Designing a minibinder against Clostridium FlgN

A glycine set in a helix, with bulky isoleucines close by, is the most distinctive residue of this site on the flagellar biosynthesis protein FlgN from Clostridium. Having no side chain, it leaves room for a binder to approach the helix closely.

The target sequence is: MNKVEFIKGLLEVMKSQSIALNELLLVLEKQHEYIIKDDVFGMEAIVEDIQKSNQKVADIELKRRQFTNGLLEDKTLGKLIYELDNEELIDAFKKVRNTLEAIRLQKDTNDLLIKQGISLNNRILAFLNPDRQAKTYNGYGKMKR

The starting binder, 63 residues long, is: MTEEDRAEYERIRKELLEELEYYRDEAGNPAAVIVVARLLIFVRFYYDTGLNDPADEFPRRFN

Predicted complex (target, then binder):
Amino acid sequence: MNKVEFIKGLLEVMKSQSIALNELLLVLEKQHEYIIKDDVFGMEAIVEDIQKSNQKVADIELKRRQFTNGLLEDKTLGKLIYELDNEELIDAFKKVRNTLEAIRLQKDTNDLLIKQGISLNNRILAFLNPDRQAKTYNGYGKMKR
Amino acid sequence: MTEEDRAEYERIRKELLEELEYYRDEAGNPAAVIVVARLLIFVRFYYDTGLNDPADEFPRRFN
Repeated sequence: MNKVEFIKGLLEVMKSQSIALNELLLVLEKQHEYIIKDDVFGMEAIVEDIQKSNQKVADIELKRRQFTNGLLEDKTLGKLIYELDNEELIDAFKKVRNTLEAIRLQKDTNDLLIKQGISLNNRILAFLNPDRQAKTYNGYGKMKR
Repeated sequence: MTEEDRAEYERIRKELLEELEYYRDEAGNPAAVIVVARLLIFVRFYYDTGLNDPADEFPRRFN
């Protein structure tokens, strides 16, 4: 595969990644809204959308890894793309990188809120029945209070 | 989610359901029933969305 064909193919993969990552970001932003609004039905409904979006992202990254197989060895993807010195490809890479960073921040925020919800409800339950706390389950996978 | 995580979730879910039945049927404590129901929801989310994220497979993309 010549350089022009390789850049075009990699650009197509990165555009697909950007679309899938933006879809994932949107469902994570909706999850955040459901959590802060305490919308239990919304929280229940969004789980499948998150799982499907995650799978789509993973499938496309696998295709990207296969497309660049043997070309990265000691390089990062970023280093390879900047060495190719194609303006469109660099811009596509930056967009993917920025969206993935936004996803990580939103996921970390949502995960923190979920953990805080567990902690809060455990504390409320202990307040409602303090004698039972010594004899009963502390909740969520032994994450501990 | 790993098989260990799934088993741990099911164990916790079973325990929380038993707590819910206790507060509903034996203690008659509707405030506690609501709190246990919320724990069931949040624990499920922790295991369904919080532990395993394919995006963690992307560190090479940012470099």

All structures and binding effects here are computed, not measured. The binder has three helices: the first lies near target R132, the second runs past the glycine, G117, and the third reaches target L100. Each mutant is made from the current lead, initially the starting binder, and compared with it. Mutations are carried forward only when the mutant takes the lead.

Q: What happens when F58V shrinks a side chain in the binder's third helix?

A: Predicted affinity stays about the same. The phenylalanine rests against target V57, E61 and L100. Valine loses V57 but still reaches the others, which suggests that a smaller nonpolar group suffices.

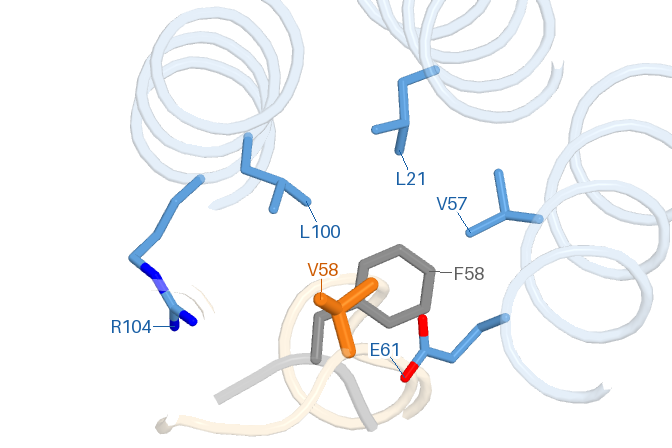
F58V near target V57, E61 and L100, with the old side chain gray, the new one orange and target residues blue. Dashes in these pictures mark polar contacts in a single prediction; only those that persist from model to model count as bonds in the text.

Q: How does the binder fare with D48K in the second helix and P59A in the third?

A: Predicted affinity increases greatly, and this mutant becomes the current lead. Aspartate only grazes target V47 and Q51, whereas the longer lysine lies against V47 and forms a backbone hydrogen bond to Q51. Proline has no lasting target contact, and alanine just brushes L100, though it generally suits a helix better. Elsewhere, binder R44 gains a hydrogen bond to the backbone of target E44, while binder E57 loses its backbone bond to target R65. Since the mutations arrive together, neither can claim the credit alone.

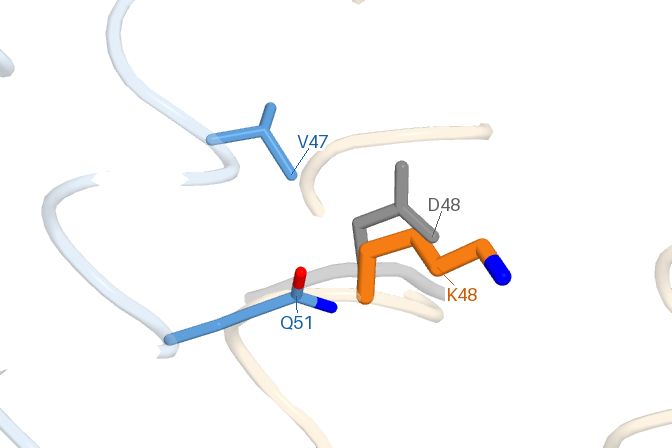
D48K beside target V47 and Q51.

Q: What does E19Q do by removing a charge from the first helix?

A: It leaves predicted affinity essentially unchanged. The salt bridge to target R132 disappears, and glutamine only skims target L125 and K135 through Y137. A new bridge between binder D56 and target R104 may compensate, or the original may contribute little.

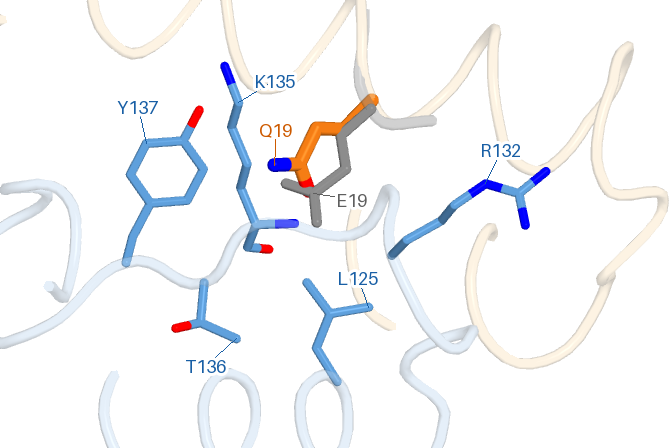
E19Q with target L125, R132, K135, T136 and Y137.

Q: What follows when F45A takes an aromatic ring off the second helix?

A: Predicted affinity increases, so F45A joins the current lead. Phenylalanine contacts target Q31, I35, M43, I46, V47 and I114, while alanine keeps only a light touch on Q31, V47 and I114. The neighbors adjust: binder R44 settles against target E44, and binder Y46 against target I114. Farther away, binder D5 gains a salt bridge to target K142. One inference is that the ring crowds this mostly nonpolar patch, and the helix seats better without it.

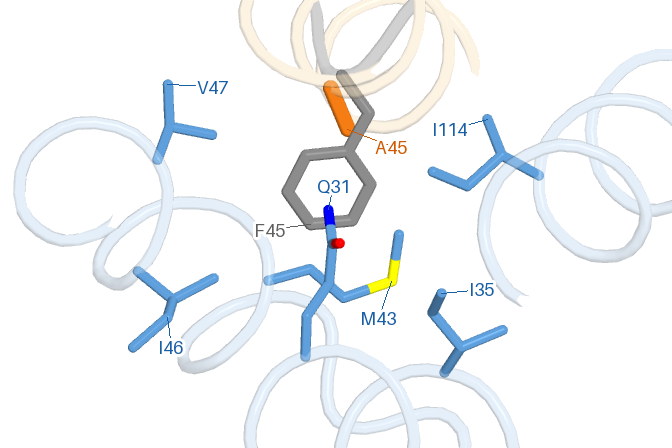
F45A among target Q31, I35, M43, I46, V47 and I114.

Q: What is the effect of reversing a first-helix charge with E19R?

A: There is little change in predicted affinity. Arginine lies against target L125 and R132, replacing the salt bridge to R132 with a close pairing of like charges. Its long chain may recover through packing what repulsion costs, but this result also hints that the bridge is dispensable.

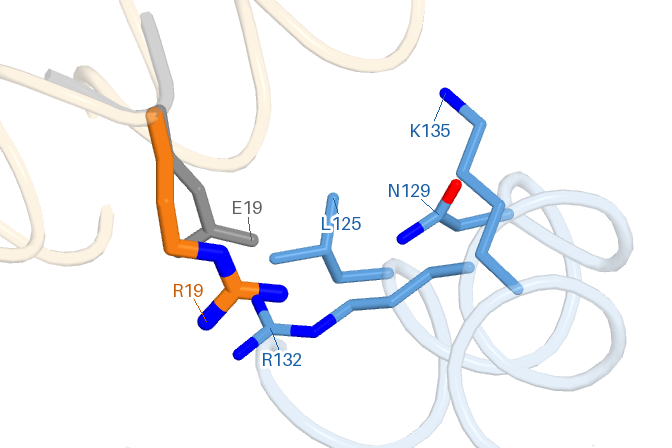
E19R near target L125, N129, R132 and K135.

Q: How does R60Y, in the third helix, compare with the current lead?

A: The two are about level in predicted affinity. Neither arginine nor tyrosine holds a contact with the target, so exchanging a charge for a ring probably has little to act on.

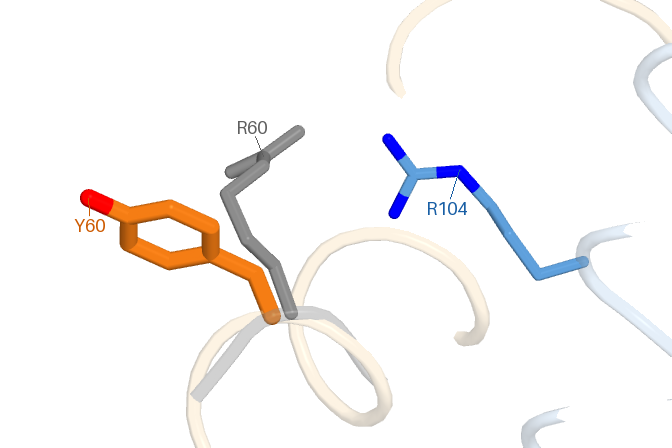
R60Y with target R104.

Q: What happens when F42M puts a flexible chain opposite the target's glycine?

A: Predicted affinity holds steady. From the second helix, phenylalanine covers target M43, I114, G117 and I118, while methionine retains G117 and I118. Binder I41 picks up target M43, so a neighbor may take over part of the ring's job.

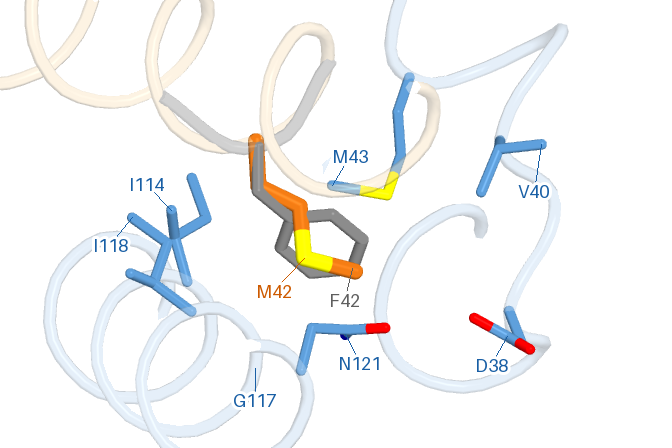
F42M facing target M43, I114, G117 and I118.

Q: What comes of L51A, in the loop between the second and third helices?

A: Predicted affinity hardly moves. Leucine has no persistent target contact, and alanine makes only glancing contact with target K107 and D111. The larger side chain appears to add little to the interface.

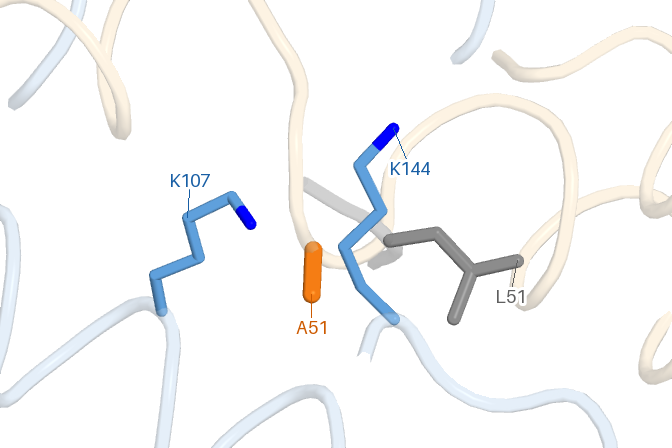
L51A with target K107 and K144.

Q: How does E8T, early in the first helix, affect the design?

A: The mutant roughly matches the current lead in predicted affinity. Glutamate just grazes G139 in a target loop, and the shorter, neutral threonine has no regular partner. There seems to be little here to lose.

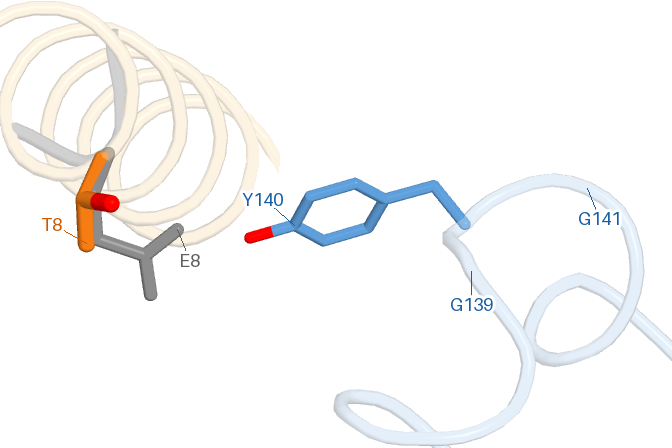
E8T near target G139, Y140 and G141.

Q: What if F42Q makes the residue opposite the target's glycine polar?

A: Predicted affinity is about the same. Like methionine, glutamine keeps target G117 and I118 while giving up M43 and I114. Its amide also hydrogen bonds to target N121, as binder R38 loses its own bond to that residue. Both substitutions suggest that a side chain able to reach G117 and I118 is enough, aromatic or not.

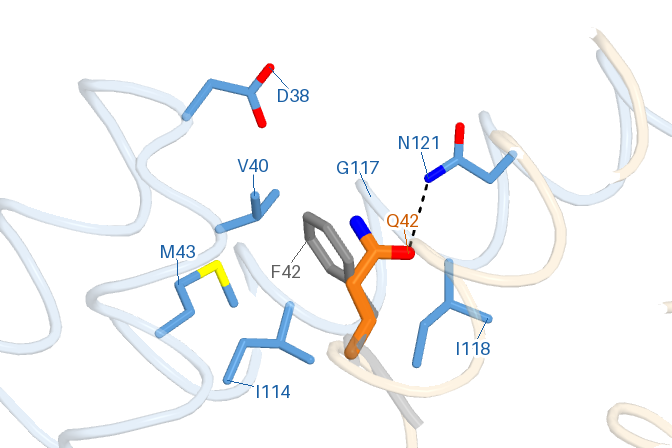
F42Q with target M43, I114, G117, I118 and N121.

Q: How does the third helix respond to a small amide, F58N?

A: No clear shift in predicted affinity results. Asparagine stays against target L100 but loses V57 and E61, and binder F62 loses contact with target R97. Taken with the valine mutant, this implies that neither a ring nor a nonpolar group is essential at binder position 58.

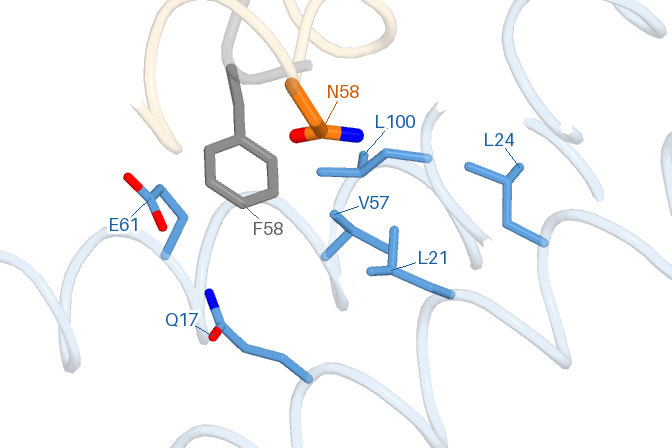
F58N among target L21, V57, E61 and L100.

Q: What does D53T do in the loop leading into the third helix?

A: It increases predicted affinity and is carried into the current lead. Aspartate only brushes target N54 and K107, whereas threonine sits against K107. Binder A55 also gains a backbone hydrogen bond to target N54, although the bridge from binder D5 to target K142 is lost. An acid might seem the natural partner for lysine, but lysine also has a long hydrocarbon stem, which threonine's methyl group may suit.

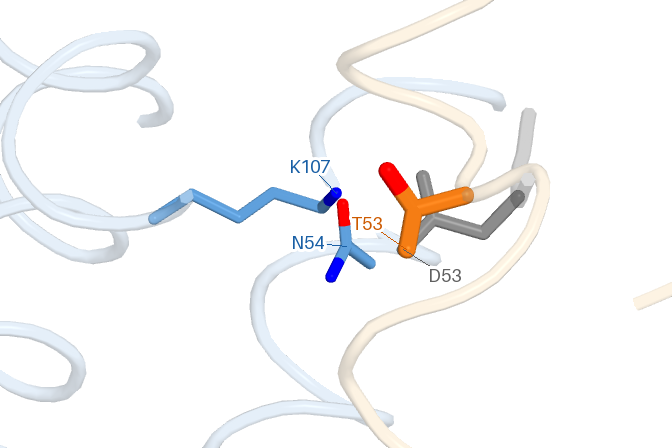
D53T beside target N54 and K107.

Q: What results from R38Y in the second helix?

A: Predicted affinity remains where it was. Binder R38 forms a salt bridge with target D38 and a hydrogen bond to target N121. Tyrosine gives these up and leans on target V40, so nonpolar contact may offset the lost polar ones.

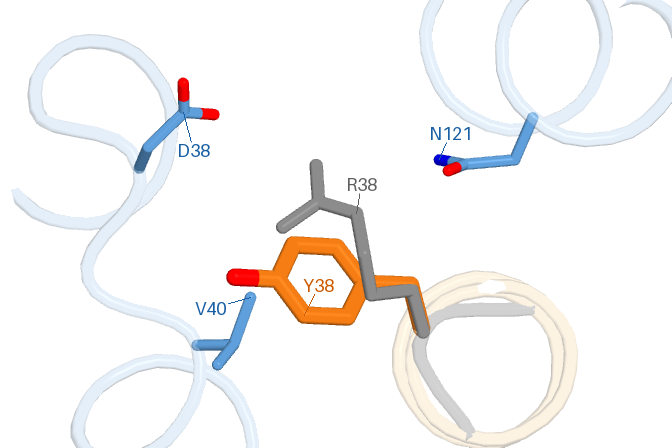
R38Y with target D38, V40 and N121.

Q: What happens when E19D shortens a first-helix acid but keeps its charge?

A: The mutation makes no real difference to predicted affinity. Aspartate no longer reaches target R132 and finds no other stable partner. This is further evidence that the salt bridge counts for little in the model.

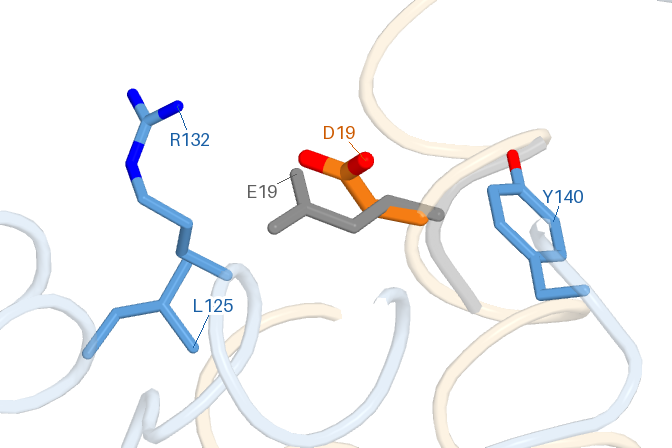
E19D near target L125, R132 and Y140.

Q: How does E15Y, which adds a ring to the first helix, turn out?

A: Predicted affinity is effectively unchanged. Glutamate has no sustained target contact here. Tyrosine lies against target K135, T136 and G139, with hydrogen bonds to T136 and the backbone of K135, while binder V35 loses touch with target I124. The contacts do not explain why so much new interaction brings no gain.

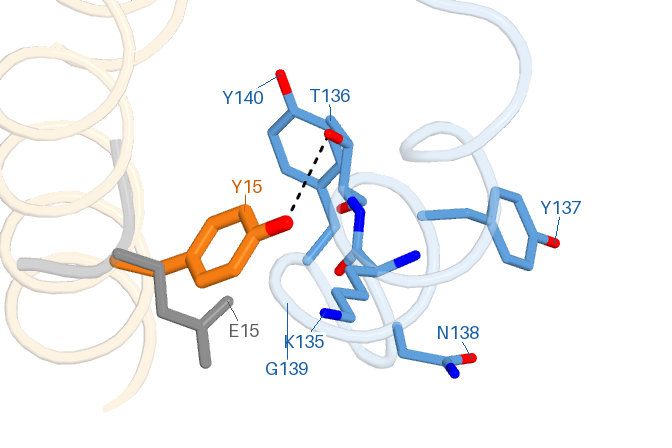
E15Y alongside target K135, T136, Y137 and G139.

Q: What about two leucines in the first helix, R11L and E19L?

A: Together they leave predicted affinity about level. Binder R11 grazes target G139, and its replacement makes no consistent contact. Binder L19 exchanges the salt bridge with target R132 for nonpolar contact with target A134. The effects cannot be separated, but the result agrees with the tolerance already seen at position 19.

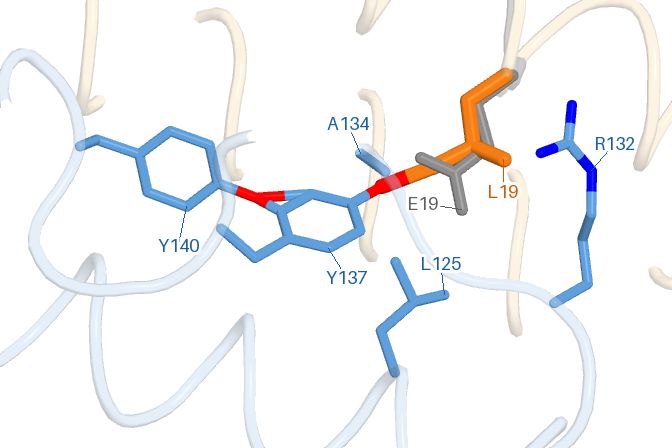
E19L with target L125, R132 and A134.

The best design in the series is the D53T mutant, which also carries F45A, D48K and P59A. Its predicted affinity is far higher than the starting binder's, and its interface is modelled with confidence.

Its sequence is: MTEEDRAEYERIRKELLEELEYYRDEAGNPAAVIVVARLLIFVRAYYKTGLNTPADEFARRFN

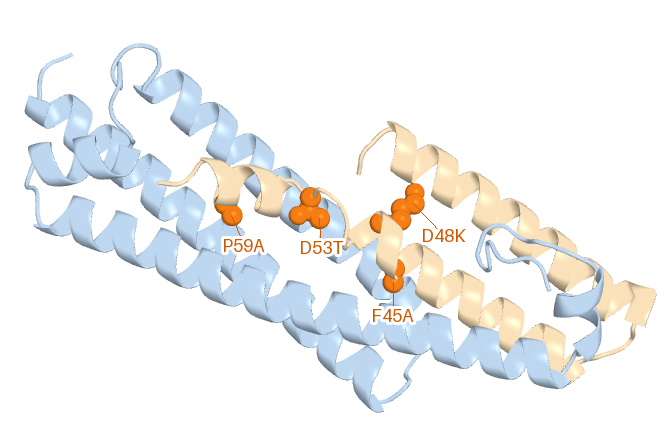
The whole final complex, with the target pale blue, the binder pale orange and the side chains that differ from the start as orange spheres.

What the predictions favor against FlgN is a closely seated second helix. Nonpolar binder residues V35, V36, L39, F42 and V43 cover the target stretch from I114 to L125, while binder R44 pairs with target E44. On either side, binder Y23 hydrogen bonds to target N129, and binder F62 lies among target M14, F93, V96 and L100. Apart from F42, these binder residues are not varied, so their importance is inferred from the structure.

The favored side chains are a small one at binder position 45, threonine at 53 against target K107, and lysine at 48 together with alanine at 59. Position 42 accepts aromatic, aliphatic or amide groups that reach target G117 and I118, and position 58 accepts smaller residues that still meet target L100. The predictions argue against phenylalanine at 45, aspartate at 53, and the combination of aspartate at 48 with proline at 59. They show no clear preference for keeping the salt bridges at binder positions 19 and 38, or for adding contacts from position 15 to the target's tail.